# Reading the interface of a minibinder for a single-stranded DNA-binding protein

The starting design is a 92-residue, four-helix minibinder that lies across the strands of its target, the single-stranded DNA-binding protein from Halanaerobiales. All structures and binding effects described here are computed rather than measured.

Target sequence: MLNHIVLIGRLVRDPELRYISNGTAVSNFTLAVERNYTNQQGERDVDFIRIVTWRKLAETCAHHLGKGRLVAVEGSLQISSSEKDGRTYTNPQVIANEVRFLDWPNDNNRDNRSTNNTNATNNNNNDSGNDTTDNFDIDDNFDVPF

Starting design: DDDEDDRILARLMRQFRSQFGFLLEIADDEEIKRLKEMLRLMREGREEEADEVMDRMLDEIGEENPELVNNIMNLYGIGRDILDYRAARRRQ

In silico complex, binder last:
Amino acid sequence: MLNHIVLIGRLVRDPELRYISNGTAVSNFTLAVERNYTNQQGERDVDFIRIVTWRKLAETCAHHLGKGRLVAVEGSLQISSSEKDGRTYTNPQVIANEVRFLDWPNDNNRDNRSTNNTNATNNNNNDSGNDTTDNFDIDDNFDVPF
Amino acid sequence: DDDEDDRILARLMRQFRSQFGFLLEIADDEEIKRLKEMLRLMREGREEEADEVMDRMLDEIGEENPELVNNIMNLYGIGRDILDYRAARRRQ
């Protein structure tokens, strides 16, 4: 079957890089992707997509990318899902096969207008938008607030 | 813009809770305990200690369970996005 996703967007912050057993690298970053249309307030909503990279690609991304850089990501969409007590938790992420740097490092410091990615607004919809999801965490002594 | 910032934070918090909720269903008790410790340390600004807990947890899981590693990395990333976003608001 086919599972292939391509995204173009800007990094929200510097990538996180970690090494696990035997020195295998894994990296994570969040990509801000503007939608192609404006909402009723005349603003373009932004989606924040979690990107995970492994091995050499993880090292390359973490060493060369930083907040605000423009990239194209190609990979597969993975959706982690669970259900407990009638609630469904759905967590999408992209496992990258390839990341292409669309701006040059020197041009990256010029940062013209590429920084207009802050009008991300989402209406929640379903309970995934409710901060009280909390509730199933409550049963397990979760006490780390944000 | 303050209203927009509040909406972004609310969405990040929702994503965080969804990711943590999933992990509660698939991680074993020791992993959950380490996740909670890592998150507490992050909240308290003790980033080096949080990083050490994270590294030990990922090292024990290994690349044999990439789904678990991917979701833990995702949770950490959302948490950092929340903290960074709150820090940026403070400067406005």
């Amino acid at each position: 079957m086919l599972n292939h996703i391509v995204l173009i967007g800007r990094l929200v912050r510097d990538p996180e890089l970690r090494y696990i057993s035997n020195g295998t690298a894994v990296s994570n970053f969040t990509l801000a992707v503007e939608r192609n249309y404006t909402n009723q307030q005349g603003e373009r909503d932004v989606d924040f997509i979690r990107i995970v990279t492994w091995r050499k690609l993880a090292e390359t991304c973490a060493h060369h990318l930083g907040k605000g850089r423009l990239v194209a990501v190609e990979g597969s969409l993975q959706i982690s899902s669970s259900e407990k007590d009638g609630r469904t938790y759905t967590n999408p992420q992209v496992i990258a096969n390839e990341v292409r740097f669309l701006d040059w490092p020197n041009d990256n410091n010029r940062d013209n207008r590429s920084t207009n990615n802050t009008n991300a607004t989402n209406n929640n919809n379903n309970d995934s938008g409710n901060d009280t999801t909390d509730n199933f965490d409550i049963d397990d002594n979760f006490d780390v607030p944000f | 813009d303050d209203d927009e910032d509040d909406r972004i934070l609310a969405r990040l918090m929702r994503q965080f809770r969804s990711q943590f909720g999933f992990l509660l269903e698939i991680a074993d008790d020791e992993e959950i305990k380490r996740l909670k410790e890592m998150l507490r340390l992050m909240r308290e600004g003790r980033e080096e200690e949080a990083d050490e807990v994270m590294d030990r947890m990922l090292d024990e899981i290994g690349e044999e369970n990439p789904e678990l590693v991917n979701n833990i990395m995702n949770l950490y990333g959302i948490g950092r996005d929340i903290l960074d976003y709150r820090a940026a608001r403070r400067r406005q």

Helix 1 runs past target Phe48, Arg50 and Asn91, while helix 4 stretches from target Trp54 to target Arg13. Helix 3 meets target Arg18, and helices 1, 2 and 4 hold the target's tail at Phe142 and Phe146.

Each mutant is built on the reference, the best design so far, and compared with it. Residues belong to the binder unless marked as the target's.

## The target's strands and aromatic tail

What happens on changing Phe22 to Val in helix 1?

Prediction: The modelled interface deteriorates. Phe22 rests on target Ser80, Ser81 and Ser82, whereas valine trades the last of these for target Tyr89. The binder shifts, and Arg11 and Ser18 lose hydrogen bonds, so the ring may help position helix 1 in this design. Phe22 stays.

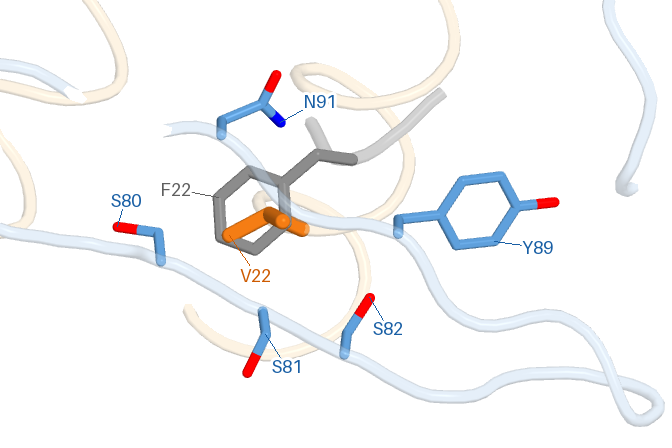
Phe22 to Val near target Ser80, Ser81, Ser82 and Tyr89, with the old side chain gray, the new one orange and target residues blue. Here and below, any dashes link polar atoms that lie close in one sampled model; only those that persist from model to model count as bonds in the text.

How does Asn74 to Thr in helix 4 fare?

Prediction: Computed binding is about the same. Both small polar side chains lie against target Arg50. Threonine adds a hydrogen bond to target Gln93, but elsewhere Glu25 stops packing against target Lys84. The reference is unchanged.

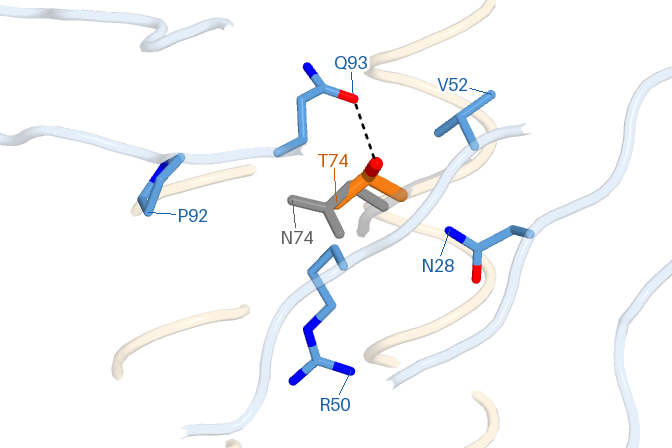
Asn74 to Thr near target Asn28, Arg50 and Gln93.

What follows from Glu4 to Asp with Arg17 to Pro, both in helix 1?

Prediction: The pair is predicted to destabilize the complex severely and is dropped. Glu4 sits near the like-charged target Glu43, and Arg17 only grazes target Phe136. The mutant cannot be placed reliably, so its contacts are unknown. Proline, which lacks the backbone hydrogen that a helix relies on, is the likelier cause, though neither mutation is tested alone.

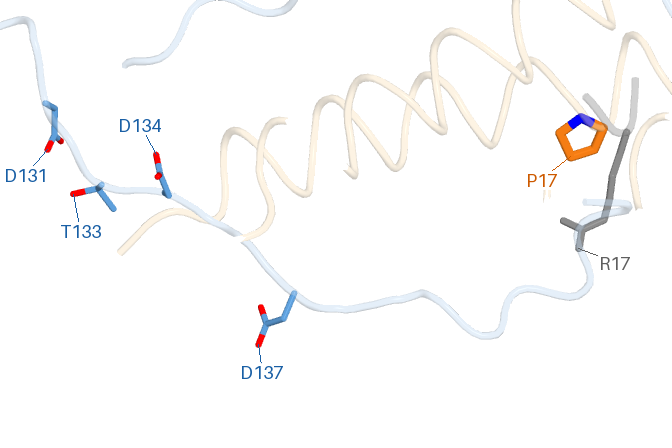
Arg17 to Pro, shown with target Asp131, Thr133, Asp134 and Asp137.

What does Phe16 to Val do in helix 1?

Prediction: Computed binding holds roughly level, and the reference stands. Phe16 nestles against target Phe142 and Phe146, while valine merely brushes target Val144. The binder resettles with Phe20 against target Val144 and Arg43 against target Phe146, which may compensate for the missing ring.

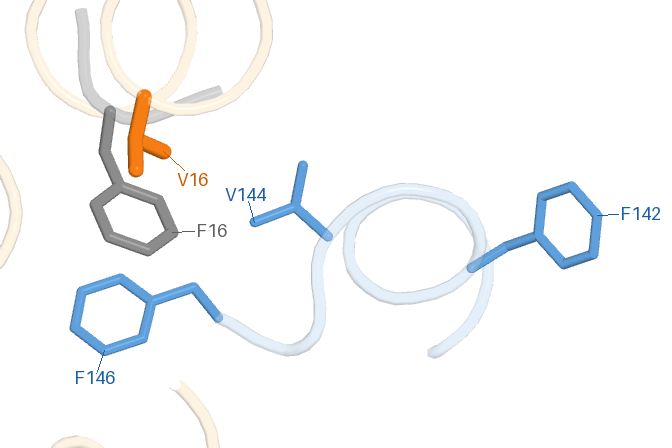
Phe16 to Val near target Phe142, Val144 and Phe146.

What about Gln15 to Thr in helix 1 with Leu39 to Val in helix 2?

Prediction: This mutant is predicted to diminish binding and is set aside. Threonine loses glutamine's hydrogen bond to target Arg50, and valine meets target Pro145 instead of target Phe142 and Phe146. As the binder moves, Leu83 and Arg86 also let go of target Phe146. Lost reach at either mutated site could be responsible.

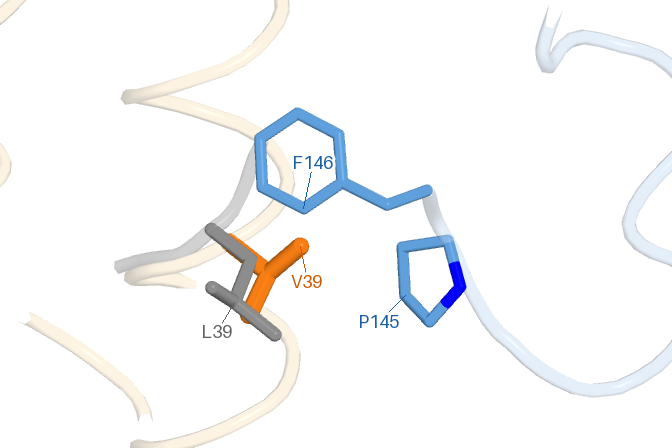
Leu39 to Val near target Pro145 and Phe146, with the old binder overlaid on the new pose.

How does the complex respond to Ala10 to Leu in helix 1 and Lys36 to Arg in helix 2?

Prediction: Computed binding goes down, so neither is kept. Position 10 has no lasting target contact in either form. Lys36 lies against target Phe142, a contact arginine does not keep despite having the same charge. Leu39 also leaves that ring in the shifted pose, suggesting a poorer fit to the tail.

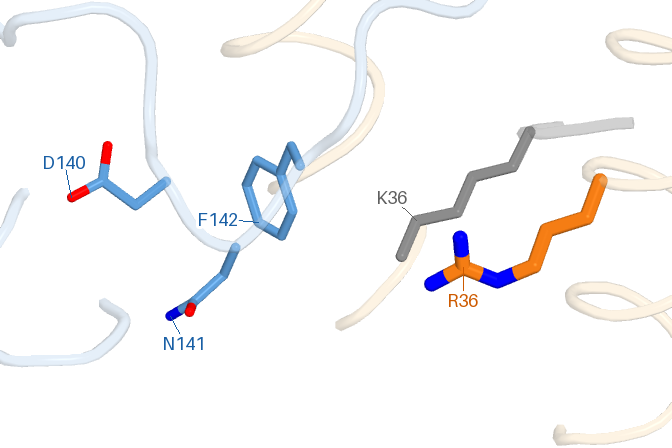
Lys36 to Arg near target Asp140, Asn141 and Phe142.

## Around target Asn91

What comes of Gln19 to Asn in helix 1 with Asp55 to Trp in helix 3?

Prediction: The modelled interface deteriorates, and the reference remains. Asn19 preserves glutamine's packing and backbone hydrogen bond with target Asn91. Trp55 bonds to the backbone of target Tyr19 but gives up aspartate's salt bridge to target Arg18, which also loses a hydrogen bond from Asp51. The losses around that arginine are a plausible cause.

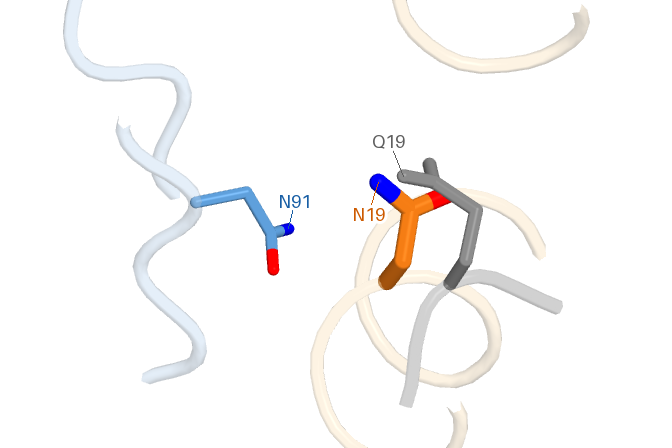
Gln19 to Asn beside target Asn91.

And what comes of Gln19 to Phe?

Prediction: Computed binding goes up, and this mutant becomes the reference. Phenylalanine loses the backbone hydrogen bond to target Asn91 but lies against both that residue and target Arg50, whose flat charged group suits an aromatic ring. The accompanying shift may also contribute, as Glu67 bonds to target Ser80 and Asn70 reaches target Val52.

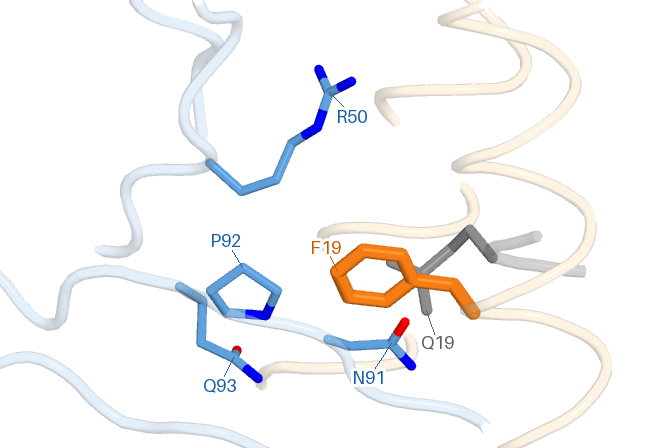
Gln19 to Phe near target Arg50, Asn91, Pro92 and Gln93.

## The surface from target Phe48 to target Arg13

What is the effect of Ile8 to Asn in helix 1 with Asp81 to Ile in helix 4?

Prediction: The pair is predicted to stabilize the complex, and both carry forward. Position 8 stays against target Phe48, now joined by Leu12. Asp81 forms salt bridges with target Arg13 and Arg50 and a hydrogen bond with target Thr30. Isoleucine replaces these with packing against target Val12, Arg13 and Thr30. The carbon-rich parts of this patch may suit a nonpolar partner, although the two mutations cannot be credited separately.

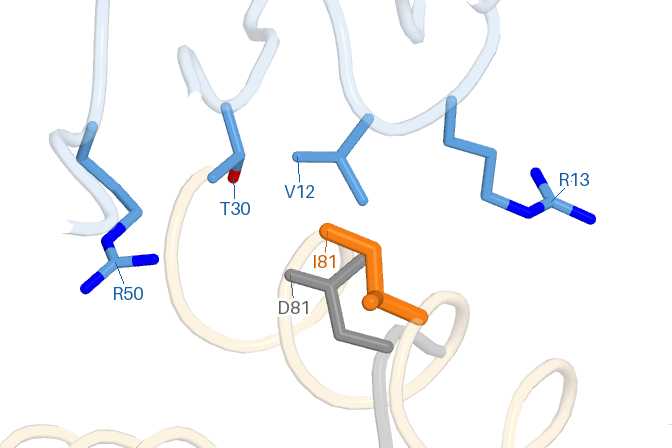
Asp81 to Ile near target Val12, Arg13, Thr30 and Arg50.

How do Arg11 to Gln in helix 1 and Gly77 to Glu in helix 4 play out?

Prediction: Together they are predicted to boost binding, and both enter the reference. Gln11 exchanges arginine's salt bridge with target Asp45 for hydrogen bonds to the backbone of target Val46 and Phe48. Gly77 hardly reaches the target, whereas glutamate pairs with target Arg13, lies against target Phe29 and Thr30, and bonds to that threonine's side chain and backbone. These gains apparently outweigh the like charge of nearby target Glu16, and either mutation could supply the benefit.

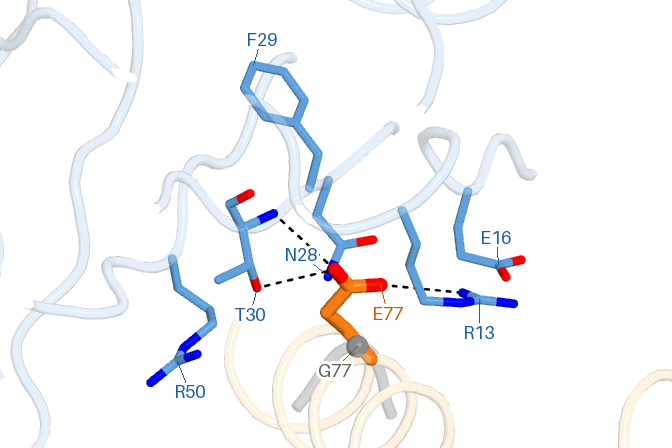
Gly77 to Glu near target Arg13, Glu16, Phe29 and Thr30.

What about Glu4 to Arg in helix 1 with Arg80 to Lys in helix 4?

Prediction: There is little change in computed binding, and neither is adopted. Glu4 has no steady partner in this reference, while Arg4 forms a salt bridge with target Glu34 and bonds to the backbone of target Arg44. Lys80, like arginine, sits against target Arg13, and it adds a salt bridge to target Glu16. However, Glu77 loses its bridge to target Arg13, possibly cancelling the gains.

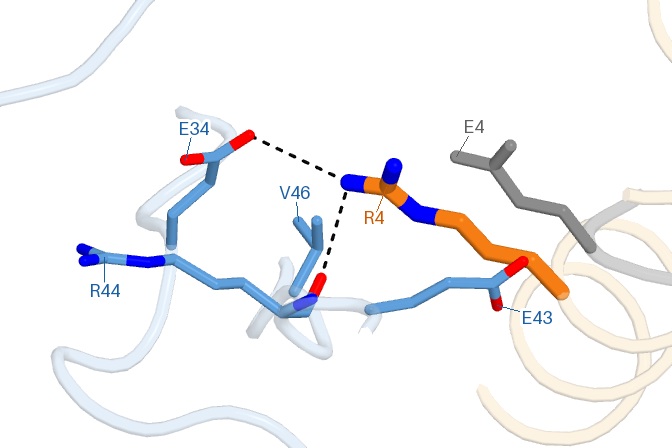
Glu4 to Arg near target Glu34, Glu43 and Arg44, with the old binder overlaid on the new pose.

Where do Glu77 to Lys and Arg86 to His, both in helix 4, lead?

Prediction: Computed binding goes down, and the mutant is discarded. Lys77 pairs with target Glu16 but abandons glutamate's hydrogen bonds to target Thr30 and puts positive charge beside target Arg13. His86 loses only a glancing contact with target Phe146, so the charge reversal is the likelier explanation.

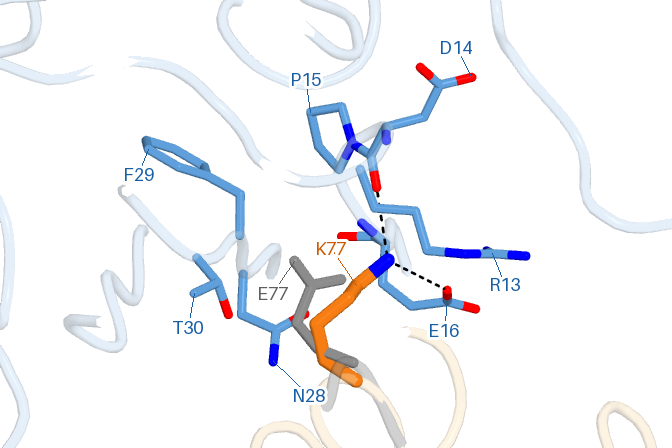
Glu77 to Lys near target Arg13, Glu16 and Thr30.

## The strands bearing target Arg18, Ser80 and Asn91

What results from Ser18 to Asn in helix 1 with Asp59 to Gln in helix 3?

Prediction: The modelled interface is comparable, so the reference stays. Asn18 keeps its backbone hydrogen bond to target Asn91 but loses serine's side-chain bond. Gln59 loses aspartate's bond to the backbone of target Ser21. A new backbone link from Ile61 to that same serine may help make up the difference.

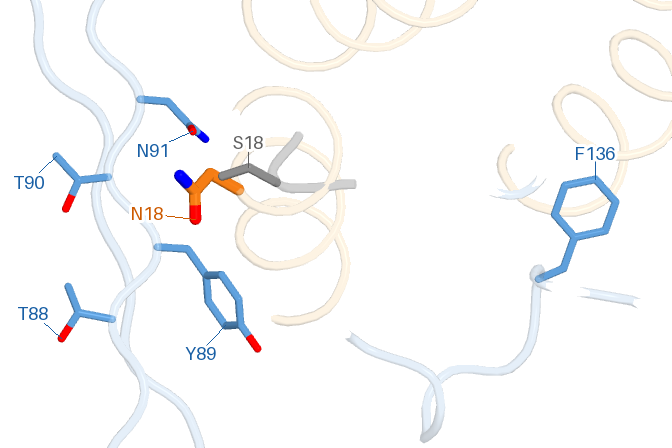
Ser18 to Asn near target Tyr89, Thr90 and Asn91.

How does Leu58 to Met in helix 3 fare alongside Tyr85 to Arg in helix 4?

Prediction: Computed binding scarcely moves, and neither is retained. Leucine touches target Arg18 and Ile20, while methionine keeps only the arginine. Ile61 takes over from Asp59 in bonding to target Ser21. Position 85 just skims target Phe48 in both forms, which may explain its tolerance.

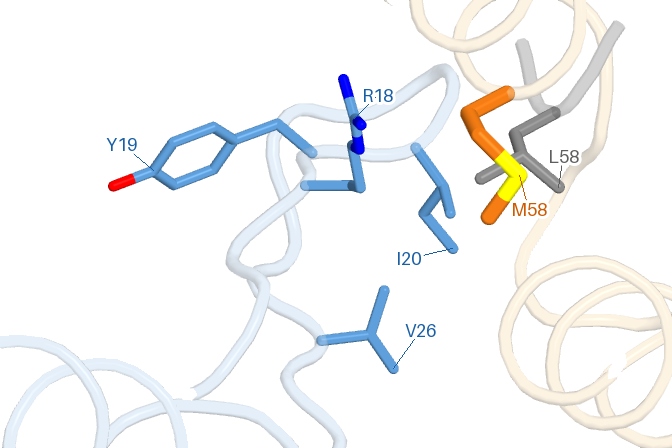
Leu58 to Met near target Arg18, Tyr19, Ile20 and Val26.

What does Phe22 to Val in helix 1 do in this reference, paired with Arg86 to Ala in helix 4?

Prediction: The pair leaves computed binding about level and is not carried forward. Valine again trades target Ser82 for target Tyr89, but now also touches target Asn91, to which Phe19 and Asn71 gain hydrogen bonds as the binder shifts. Ala86 gives up a faint contact with target Phe146. The cost of removing the ring seems to depend on the surrounding sequence.

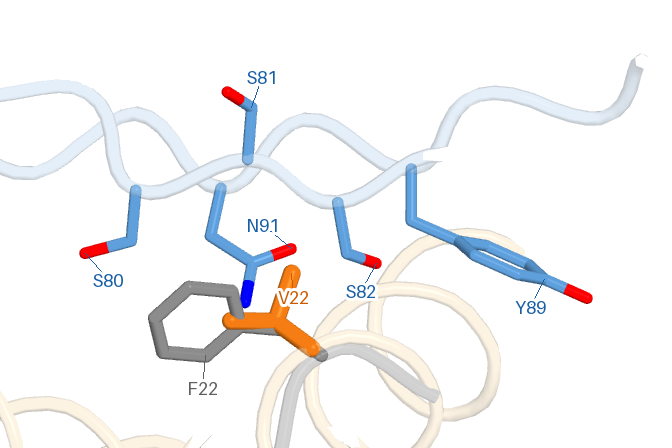
Phe22 to Val near target Ser80, Ser82, Tyr89 and Asn91, with the old binder overlaid on the new pose.

What happens with Phe19 to His in helix 1 and Met73 to Asp in helix 4?

Prediction: The modelled complex is about as stable as before, and the reference is kept. Histidine preserves a ring against target Asn91. Met73 spans target Arg18, Val26, Ser27 and Asn28, whereas aspartate packs only against the last. Its new salt bridge to target Arg18 may offset the lost packing.

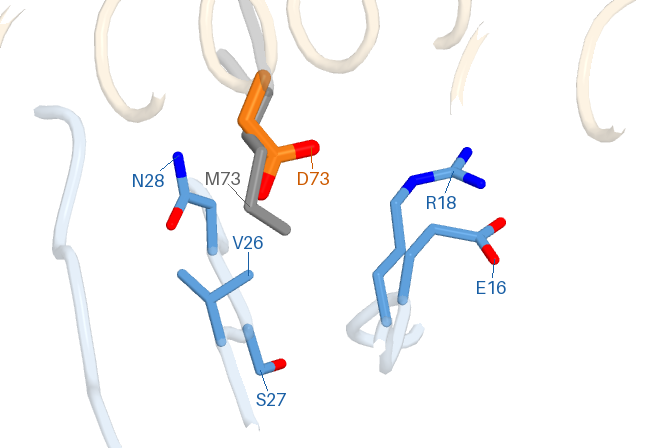
Met73 to Asp near target Arg18, Val26, Ser27 and Asn28.

## The interface as a whole

The best design combines Ile8 to Asn, Arg11 to Gln, Gln19 to Phe, Gly77 to Glu and Asp81 to Ile. Its computed binding is far better than that of the starting design, and its interface is modelled with confidence.

Final design: DDDEDDRNLAQLMRQFRSFFGFLLEIADDEEIKRLKEMLRLMREGREEEADEVMDRMLDEIGEENPELVNNIMNLYEIGRIILDYRAARRRQ

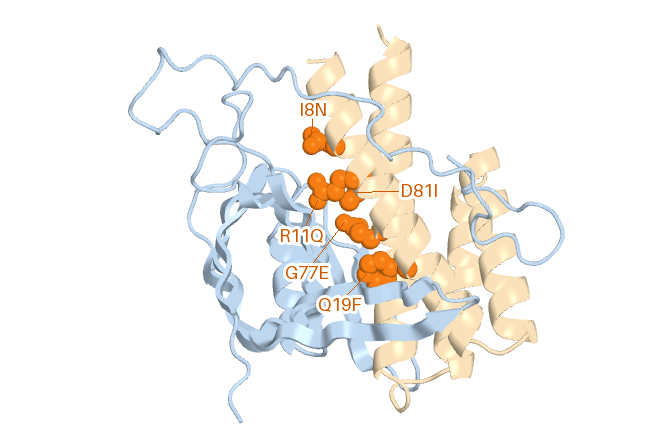
The final complex, with the target pale blue, the binder pale orange and side chains that differ from the start as orange spheres.

The predictions favor a binder that grips the target's strands through helices 1 and 4. An aromatic ring at position 19, beside target Asn91, has the most direct support. Favored as members of pairs are glutamine at 11 for the target's exposed backbone, glutamate at 77 for target Arg13 and Thr30, and nonpolar isoleucine at 81 beside target Val12, accompanied by asparagine at 8.

They also favor keeping an acid at 55 for target Arg18, glutamine at 15 for target Arg50, and Lys36 and Leu39 on the helix facing the tail, though this evidence also comes from paired mutations. Positions 16, 58, 74 and 85 appear more forgiving, while the value of Phe22 depends on context. The changes to avoid, by the same inference, are proline within helix 1, positive charge at 77, and shortening the side chains at 15 and 39 together.